Shaping an antibody against a nucleotidyl transferase domain protein

The surface this antibody covers is a largely hydrophobic stretch of helix, along with the loop leading into it and part of a nearby strand. It belongs to a polymerase nucleotidyl transferase domain-containing protein from Pseudomonadota.

Target sequence: MTRSRLLEQLSALRPWLKSQGVTRMAVFGSHARDEAGPKSDIDLLVEFAPGRTPDLFAFAGLKLELERRLGAPVDLFTPNSLHPGLRERIEGSLIDA

The binder is an antibody Fv, numbered sequentially along each chain and not by an antibody scheme.

Starting design: VH: EVQLVQSGAEVKKPGESLKISCKGSGYTSTLDAIGWVRQMPGKGLEWMGIIIINVSLTRYSPSFQGQVTISADKSISTAYLQWSSLKASDTAMYYCARNLNNSDILAFWGQGTLVTVSS VL: DIVMTQSPDSLAVSLGERATINCKSSQSLYASRDGKNNLAWYQQKPGQPPKLLIYWASTRASGVPDRFSGSGSGTDFTLTISSLQAEDVAVYYCQQFYSKPWTFGQGTKVEIK

This is the structural model for those sequences.
């Protein structure tokens, strides 16, 4: 999936993502660099509205639904779930959807 | 149908290591979380921790943090509970339980693994 | 940690009569995120693993007979068996899944009087 197609699909999902309490969705990794192959995982950073932060299971559920809608494996992260080294490397390369 | 099959009963001595398993079947494309629950002889249920197999994300009850290791092998749909050095007080029945779809609800339970630790 | 307290510790009920088990949590289990009380009930028969009966305080799990019902909200919850059957002899546990660590009540043993 190309970067442009992924961003289109995420844009189409925006009303649903908002209903789930998502206030930000950003792409990073191979899809952000437009280097993804057919089997590449989609790397997403997600932020939630105050009072809408999911517990562990709700977060896993959101990941599964994103994978279903996008047709590819999704690695779903919040800012707090990124380990420090990864957080520093991707901060300047995020592409907001 | 979701099924969880646990490894067989264990008789061990204090200081020995142990790794018990919980193999799942009947999955759809649902994200899998496996919780571990201890029941000491004649006692109630204690939640030990949980792992989401697909992302290898683990959480421990503070009472069990540092006492056990919860892990998984996604390729064979199996979760593990392990001790590096067993104590007599680890004698108990150990259950694994799988969540209901994508919820926090522990709905499907394995048959249990009896661990006996005695000198 | 959320402390879950059940009452009574044991209960003897005649066949066909109502059994009532109470569960109290040390804080509210209502999650504004999903609009549900994050409380479950389990049955454990002798020599068997626990079996899920009720989740979200009042939703019966698949295959659970209609005689089992759950009610309550916030900090006070009730499991009711409307007409006790012989196969209902078990220990019953409430469990919160509102916040980690998830915790169980101490259990209520139900017997035939």
């Amino acid at each position: 999936m190309t970067r442009s197609r992924l961003l289109e699909q995420l844009s189409a999902l925006r009303p649903w993502l908002k209903s789930q309490g998502v206030t930000r969705m950003a792409v990073f990794g191979s899809h952000a660099r437009d280097e993804a192959g057919p089997k590449s995982d989609i790397d997403l950073l997600v932020e939630f509205a105050p009072g809408r932060t999911p517990d562990l299971f709700a977060f896993a559920g959101l990941k599964l639904e994103l994978e279903r809608r996008l047709g590819a494996p999704v690695d779903l992260f919040t800012p707090n779930s990124l380990h420090p080294g990864l957080r520093e490397r991707i901060e300047g390369s995020l592409i907001d959807a | 149908e979701v099924q969880l099959v646990q490894s067989g009963a264990e008789v061990k001595k204090p200081g020995e290591s142990l790794k018990i398993s919980c193999k799942g079947s009947g999955y759809t494309s649902t994200l899998d979380a496996i919780g571990w629950v201890r029941q000491m002889p004649g006692k109630g249920l204690e939640w030990m921790g949980i792992i989401i197999i697909n992302v290898s994300l683990t959480r421990y009850s503070p009472s069990f943090q540092g006492q056990v290791t919860i892990s998984a092998d996604k390729s064979i749909s199996t979760a593990y509970l392990q001790w590096s050095s067993l104590k007599a007080s680890d004698t108990a029945m150990y259950y694994c339980a799988r969540n209901l779809n994508n919820s926090d609800i522990l709905a499907f339970w394995g048959q249990g693994t009896l661990v006996t630790v005695s000198s | 940690d959320i402390v879950m307290t059940q009452s009574p510790d044991s209960l003897a009920v005649s066949l066909g009569e109502r059994a009532t088990i109470n569960c109290k949590s040390s804080q509210s289990l209502y999650a504004s995120r999903d609009g549900k009380n994050n409380l479950a009930w389990y049955q454990q028969k002798p020599g068997q693993p626990p079996k899920l009966l009720i989740y979200w305080a009042s939703t019966r799990a698949s295959g659970v007979p209609d005689r089992f019902s759950g009610s309550g909200s916030g900090t006070d919850f009730t499991l009711t068996i409307s007409s006790l059957q012989a196969e209902d002899v078990a220990v019953y546990y409430c469990q919160q899944f509102y916040s980690k660590p998830w915790t169980f009540g101490q259990g209520t043993k139900v017997e035939i009087k």

All structures and outcomes here are computer predictions, untested in the laboratory. Each candidate is made from the best design so far and compared with it.

The first candidate has three heavy-chain substitutions: I to F at position 50 in CDR-H2, and N to L at position 99 and N to H at position 102 in CDR-H3. The starting design cannot be placed reliably on the target, so what its residues touch is unknown. Computed binding goes down, and the substitutions are dropped. The new placement is also uncertain and offers no explanation.

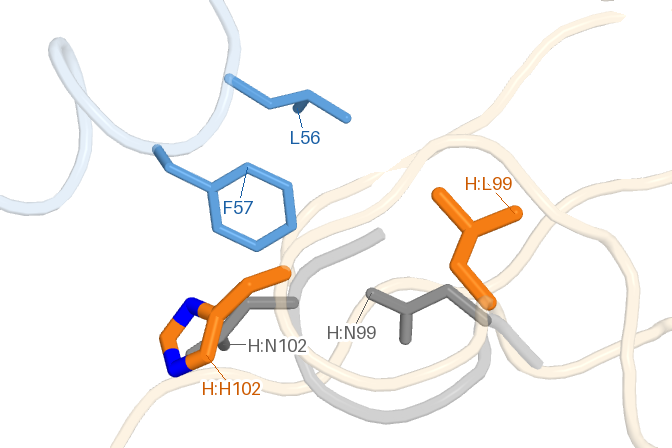
Heavy-chain N to H at position 102 and N to L at position 99 near target L56 and F57, with the old binder overlaid on the new pose, old side chains gray, new ones orange and target residues blue. In every panel, a dashed line is a polar contact in that particular model; the discussion ignores those that don't recur across predictions.

The next candidate combines heavy-chain N to Q at position 99 and D to F at position 104 with light-chain S to A at position 32 and R to F at position 33, both in CDR-L1. Two charged side chains thus become aromatic. Computed binding falls, and the starting design stays. No dependable pose emerges to show why.

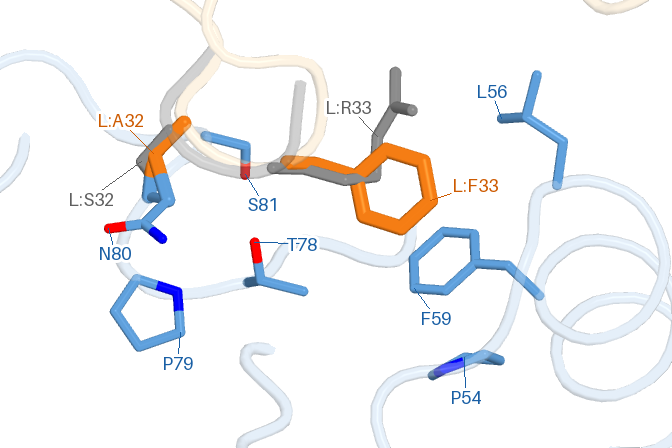
Light-chain R to F at position 33 and S to A at position 32, with the old binder overlaid on the new pose, beside target residues including L56, F59 and P79.

Heavy-chain I to L at position 50 is then tried alone, keeping the side chain's size while moving its branch point. This lowers computed binding and is set aside. Shape may matter here, though the pose is too uncertain to confirm it.

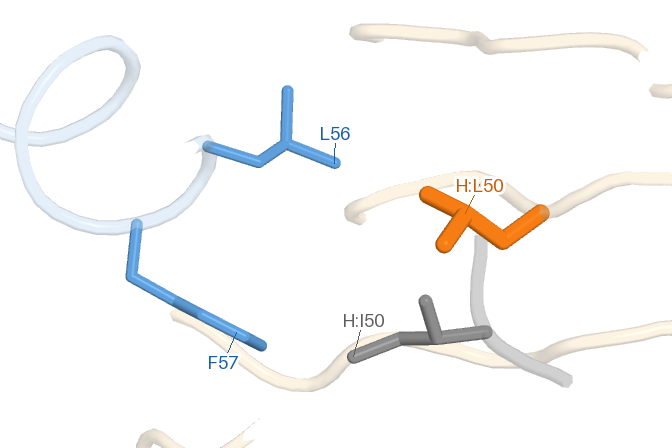
Heavy-chain I to L at position 50, with target L56 and F57.

Another candidate makes heavy-chain D to N at position 32 in CDR-H1, N to D at position 54 in CDR-H2 and N to L at position 102. Computed binding is essentially unchanged, so the starting design is retained. The placement remains unresolved, and the substitutions could be neutral or could offset one another.

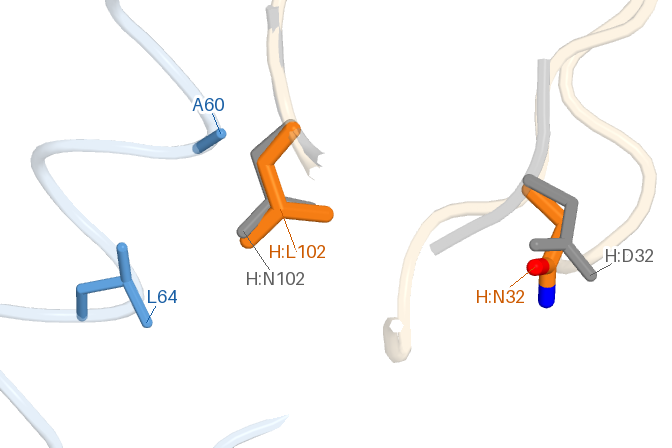
Heavy-chain N to L at position 102 and D to N at position 32, with target A60 and L64 and the old binder overlaid on the new pose.

Next come heavy-chain N to R at position 102 and S to L at position 103, with light-chain R to F at position 33. In effect, a positive charge moves from CDR-L1 to CDR-H3. The candidate is discarded because computed binding drops, and it gives no trustworthy contacts to interpret.

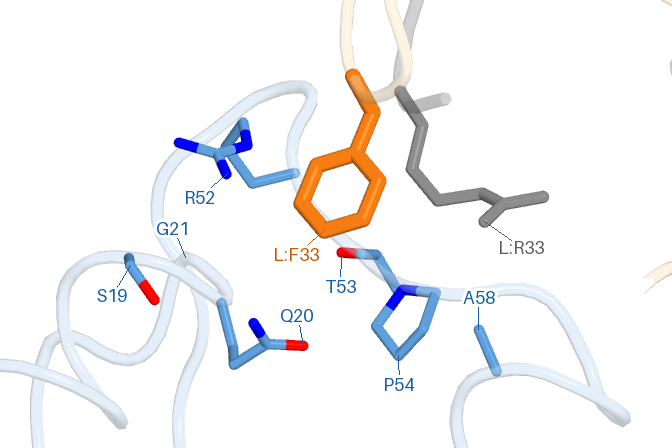
Light-chain R to F at position 33, with target residues including Q20, R52 and P54.

Heavy-chain V to W at position 55 replaces a small CDR-H2 side chain with the largest one. Computed binding goes down, and valine stays. The double ring may be too bulky, but without a settled pose that is a guess.

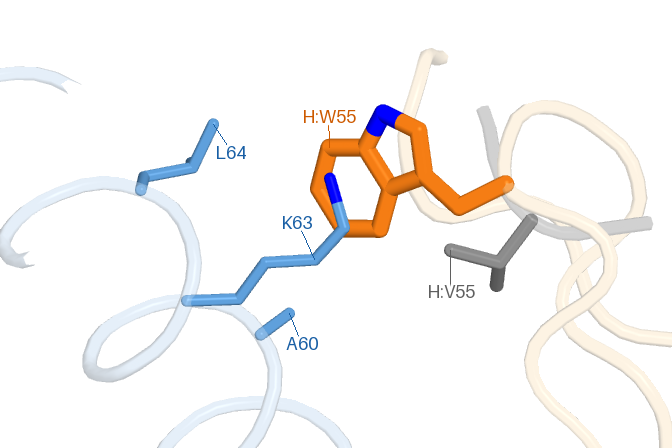
Heavy-chain V to W at position 55, with target A60, K63 and L64.

The following candidate joins heavy-chain S to M at position 29 in CDR-H1 and N to F at position 99 with light-chain W to L at position 102 in CDR-L3. Computed binding declines, and none is kept. With the orientation still in doubt, the loss cannot be traced to a contact.

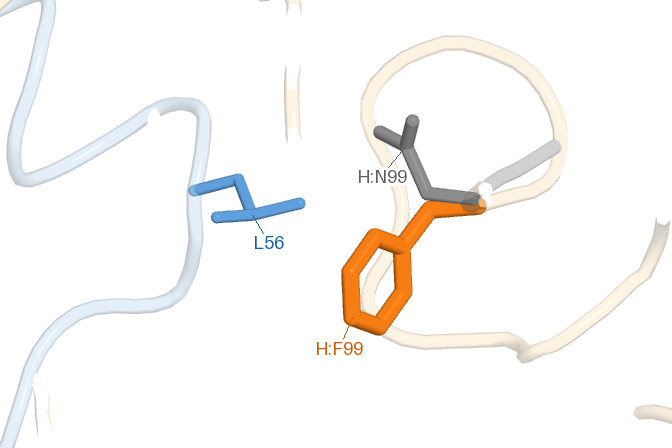
Heavy-chain N to F at position 99, with target L56 and the old binder overlaid on the new pose.

Three heavy-chain substitutions now preserve each residue's broad character: L to F at position 31 in CDR-H1, and I to L at position 50 and R to K at position 59 in CDR-H2. Together they reduce computed binding and are dropped. The pose is unreliable, but the leucine at position 50 may contribute, since it is also unfavorable alone.

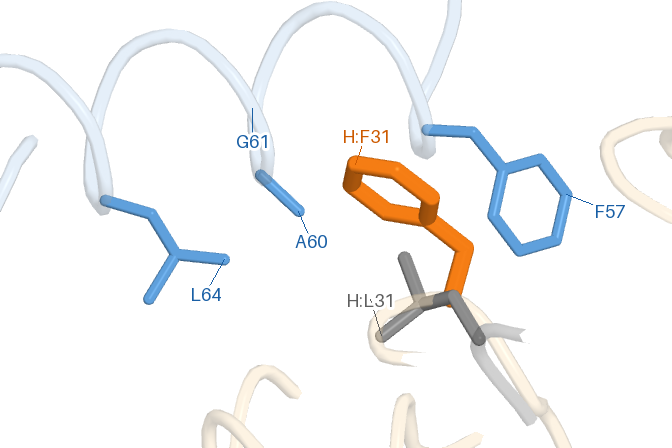
Heavy-chain L to F at position 31, with target F57, A60, G61 and L64 and the old binder overlaid on the new pose.

The next candidate alters every heavy-chain CDR, with D to N at position 32, L to Y at position 57 and D to Y at position 104. The old residues have no known contacts. Computed binding goes up, and this becomes the best design so far.

The antibody now has a well-defined placement. Heavy-chain Y57 lies against target L56, F59, A60 and K63 on the helix. Heavy-chain Y104 rests on target D55, L56 and F57 and forms a hydrogen bond to the backbone of L56. Tyrosine plausibly suits this surface because its ring covers hydrophobic groups while its hydroxyl can meet polar ones. Heavy-chain N32 makes no consistent contact, although this candidate alone cannot divide the credit.

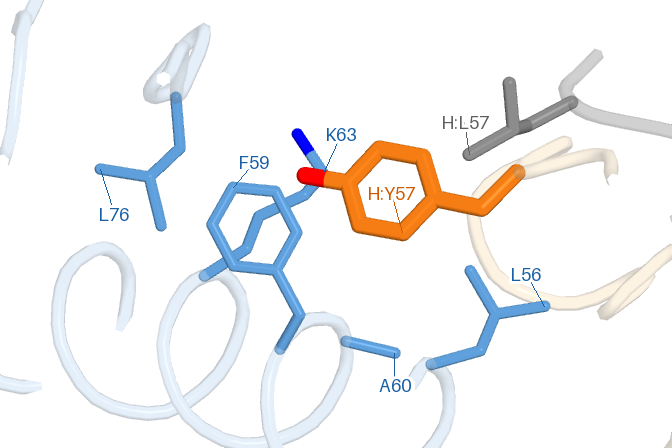
Heavy-chain L to Y at position 57, with target L56, F59, A60, K63 and L76.

On this background, heavy-chain N to D at position 54 puts a negative charge on a residue with no regular target contact. Computed binding rises, and the substitution is carried forward. The aspartate makes no regular contact either, so contacts do not explain the gain. An effect on loop shape or longer-range electrostatics is possible.

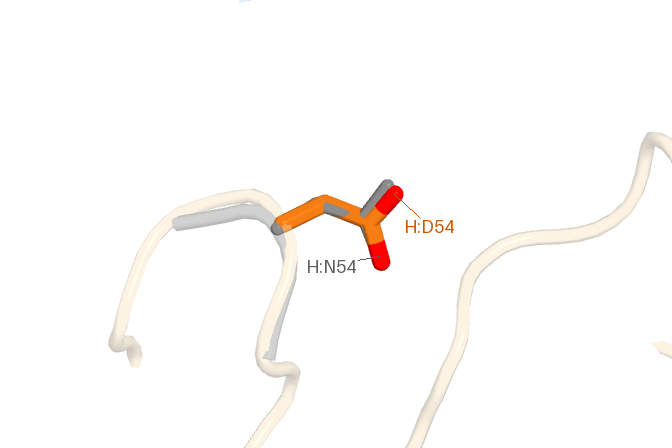
Heavy-chain N to D at position 54, with no target residue near enough to draw.

Heavy-chain Y to D at position 104 restores the starting residue where tyrosine touches target D55, L56 and F57 and hydrogen bonds to the backbone. Computed binding falls sharply, so tyrosine stays. The aspartate loses those interactions and sits close to target D55, where like charges probably repel. This single reversal shows that position 104 matters in its own right.

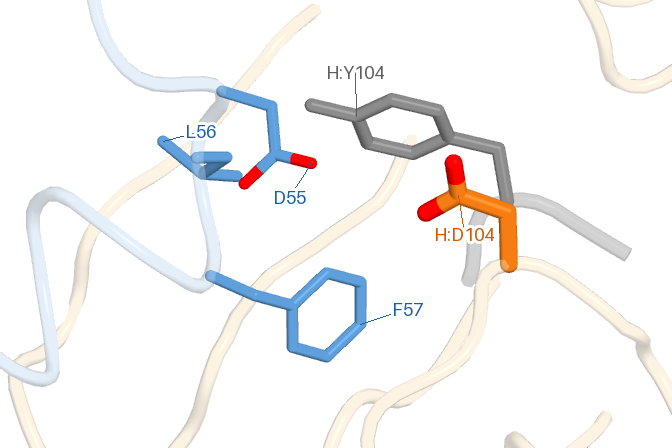
Heavy-chain Y to D at position 104, with target D55, L56 and F57.

Light-chain N to D at position 38 changes a CDR-L1 residue that does not consistently reach the target. Computed binding goes down, and asparagine is retained. The aspartate makes no lasting contact, while light-chain R33 gains a hydrogen bond to the backbone of target G51. These contacts do not account for the loss, and they show that a new hydrogen bond need not improve a design.

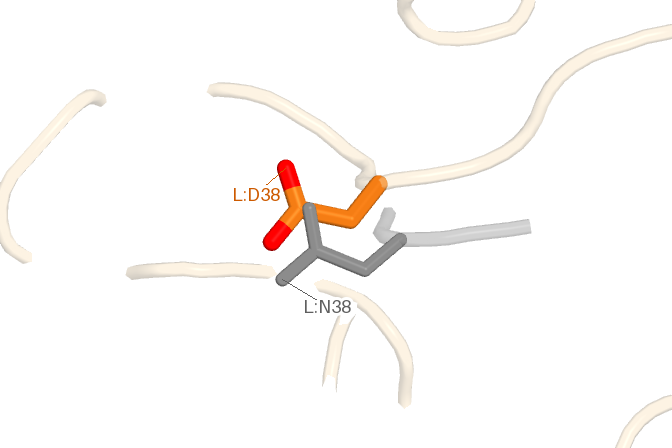
Light-chain N to D at position 38, with no target residue within drawing range.

In the same loop, light-chain D to N at position 34 removes a charge from another residue without a stable target contact. Computed binding holds about level, and the substitution is not adopted. The asparagine likewise finds no partner on the target, which fits the lack of effect.

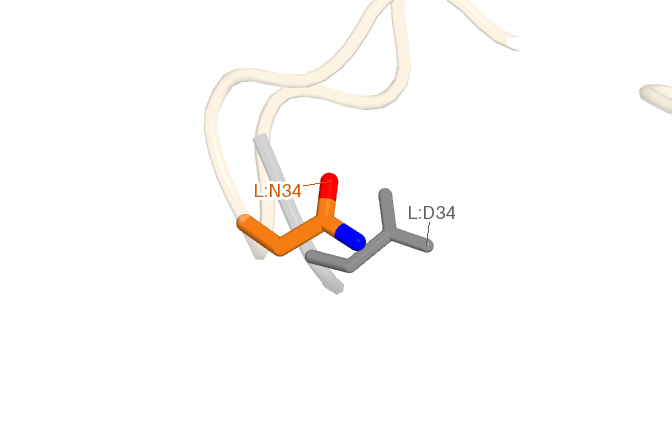
Light-chain D to N at position 34, with no target residue close enough to show.

A further candidate combines heavy-chain A to G at position 33 in CDR-H1 with light-chain D to N at position 34 and, in CDR-L3, K to L at position 100 and W to I at position 102. The alanine sits against target F57, whereas the light-chain residues have no persistent contacts. Computed binding goes up, and all four enter the best design so far.

Heavy-chain G33 only grazes target F57, and the new light-chain residues still do not engage the target, so the contacts leave the gain unexplained. Smaller side chains might let the loops settle differently, but no single substitution can be credited.

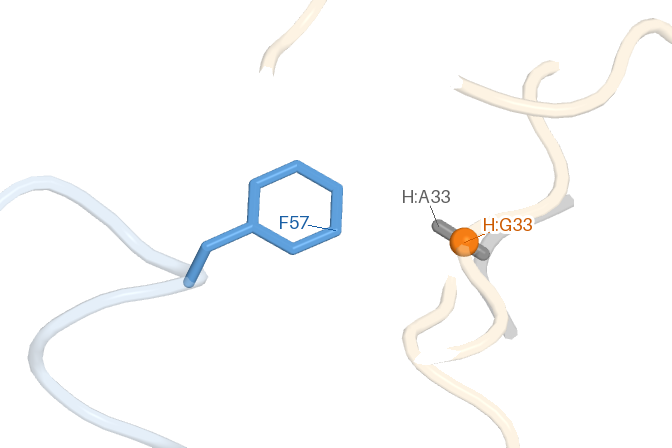
Heavy-chain A to G at position 33, with target F57.

Another candidate makes heavy-chain Y to E at position 57, T to M at position 58 and S to A at position 103. The tyrosine covers target L56, F59, A60 and K63, while the threonine just brushes target L56 and the serine target F57. Computed binding drops steeply, and the candidate is rejected. The antibody no longer has a reliable placement. Trading an aromatic ring for a charge on a mostly hydrophobic patch is the likeliest cause, though the other substitutions may contribute.

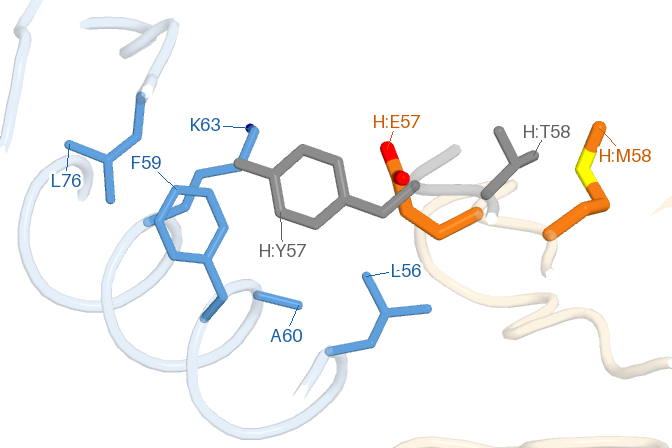
Heavy-chain Y to E at position 57 and T to M at position 58, with target L56, F59, A60, K63 and L76.

The best design overall carries heavy-chain N32, G33, D54, Y57 and Y104 and light-chain N34, L100 and I102. Its computed binding is far above that of the start, and its interface is predicted with confidence.

Final design: VH: EVQLVQSGAEVKKPGESLKISCKGSGYTSTLNGIGWVRQMPGKGLEWMGIIIIDVSYTRYSPSFQGQVTISADKSISTAYLQWSSLKASDTAMYYCARNLNNSYILAFWGQGTLVTVSS VL: DIVMTQSPDSLAVSLGERATINCKSSQSLYASRNGKNNLAWYQQKPGQPPKLLIYWASTRASGVPDRFSGSGSGTDFTLTISSLQAEDVAVYYCQQFYSLPITFGQGTKVEIK

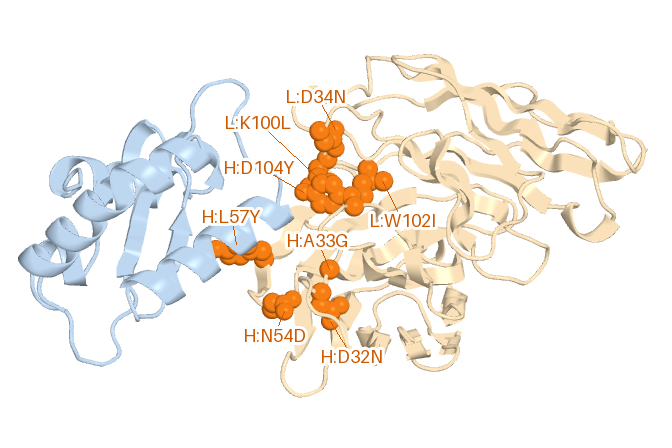
The final complex, with the target pale blue, the binder pale orange and side chains that differ from the start as orange spheres.

The predictions favor a binder whose heavy chain encloses target L56 and F57 and extends along the helix. The clearest preference is for tyrosine at heavy-chain position 104, which supplies both ring contacts and a backbone hydrogen bond. A second tyrosine at heavy-chain position 57 also appears favored, although it is never changed alone. Around these, heavy-chain L31, I50, N99 and N102 meet target F57, and heavy-chain R59 meets target L56. Compact hydrophobic side chains complete the cover, with heavy-chain I52 against target L56, F57 and A60, and heavy-chain V55 against target A60, K63 and L64. Away from direct contact, aspartate is preferred to asparagine at heavy-chain position 54.

The predictions argue against negative charge at heavy-chain position 104 beside target D55, at light-chain position 38, and probably at heavy-chain position 57. With less certainty, because those poses are unresolved, they also discourage tryptophan at heavy-chain position 55 and leucine at heavy-chain position 50.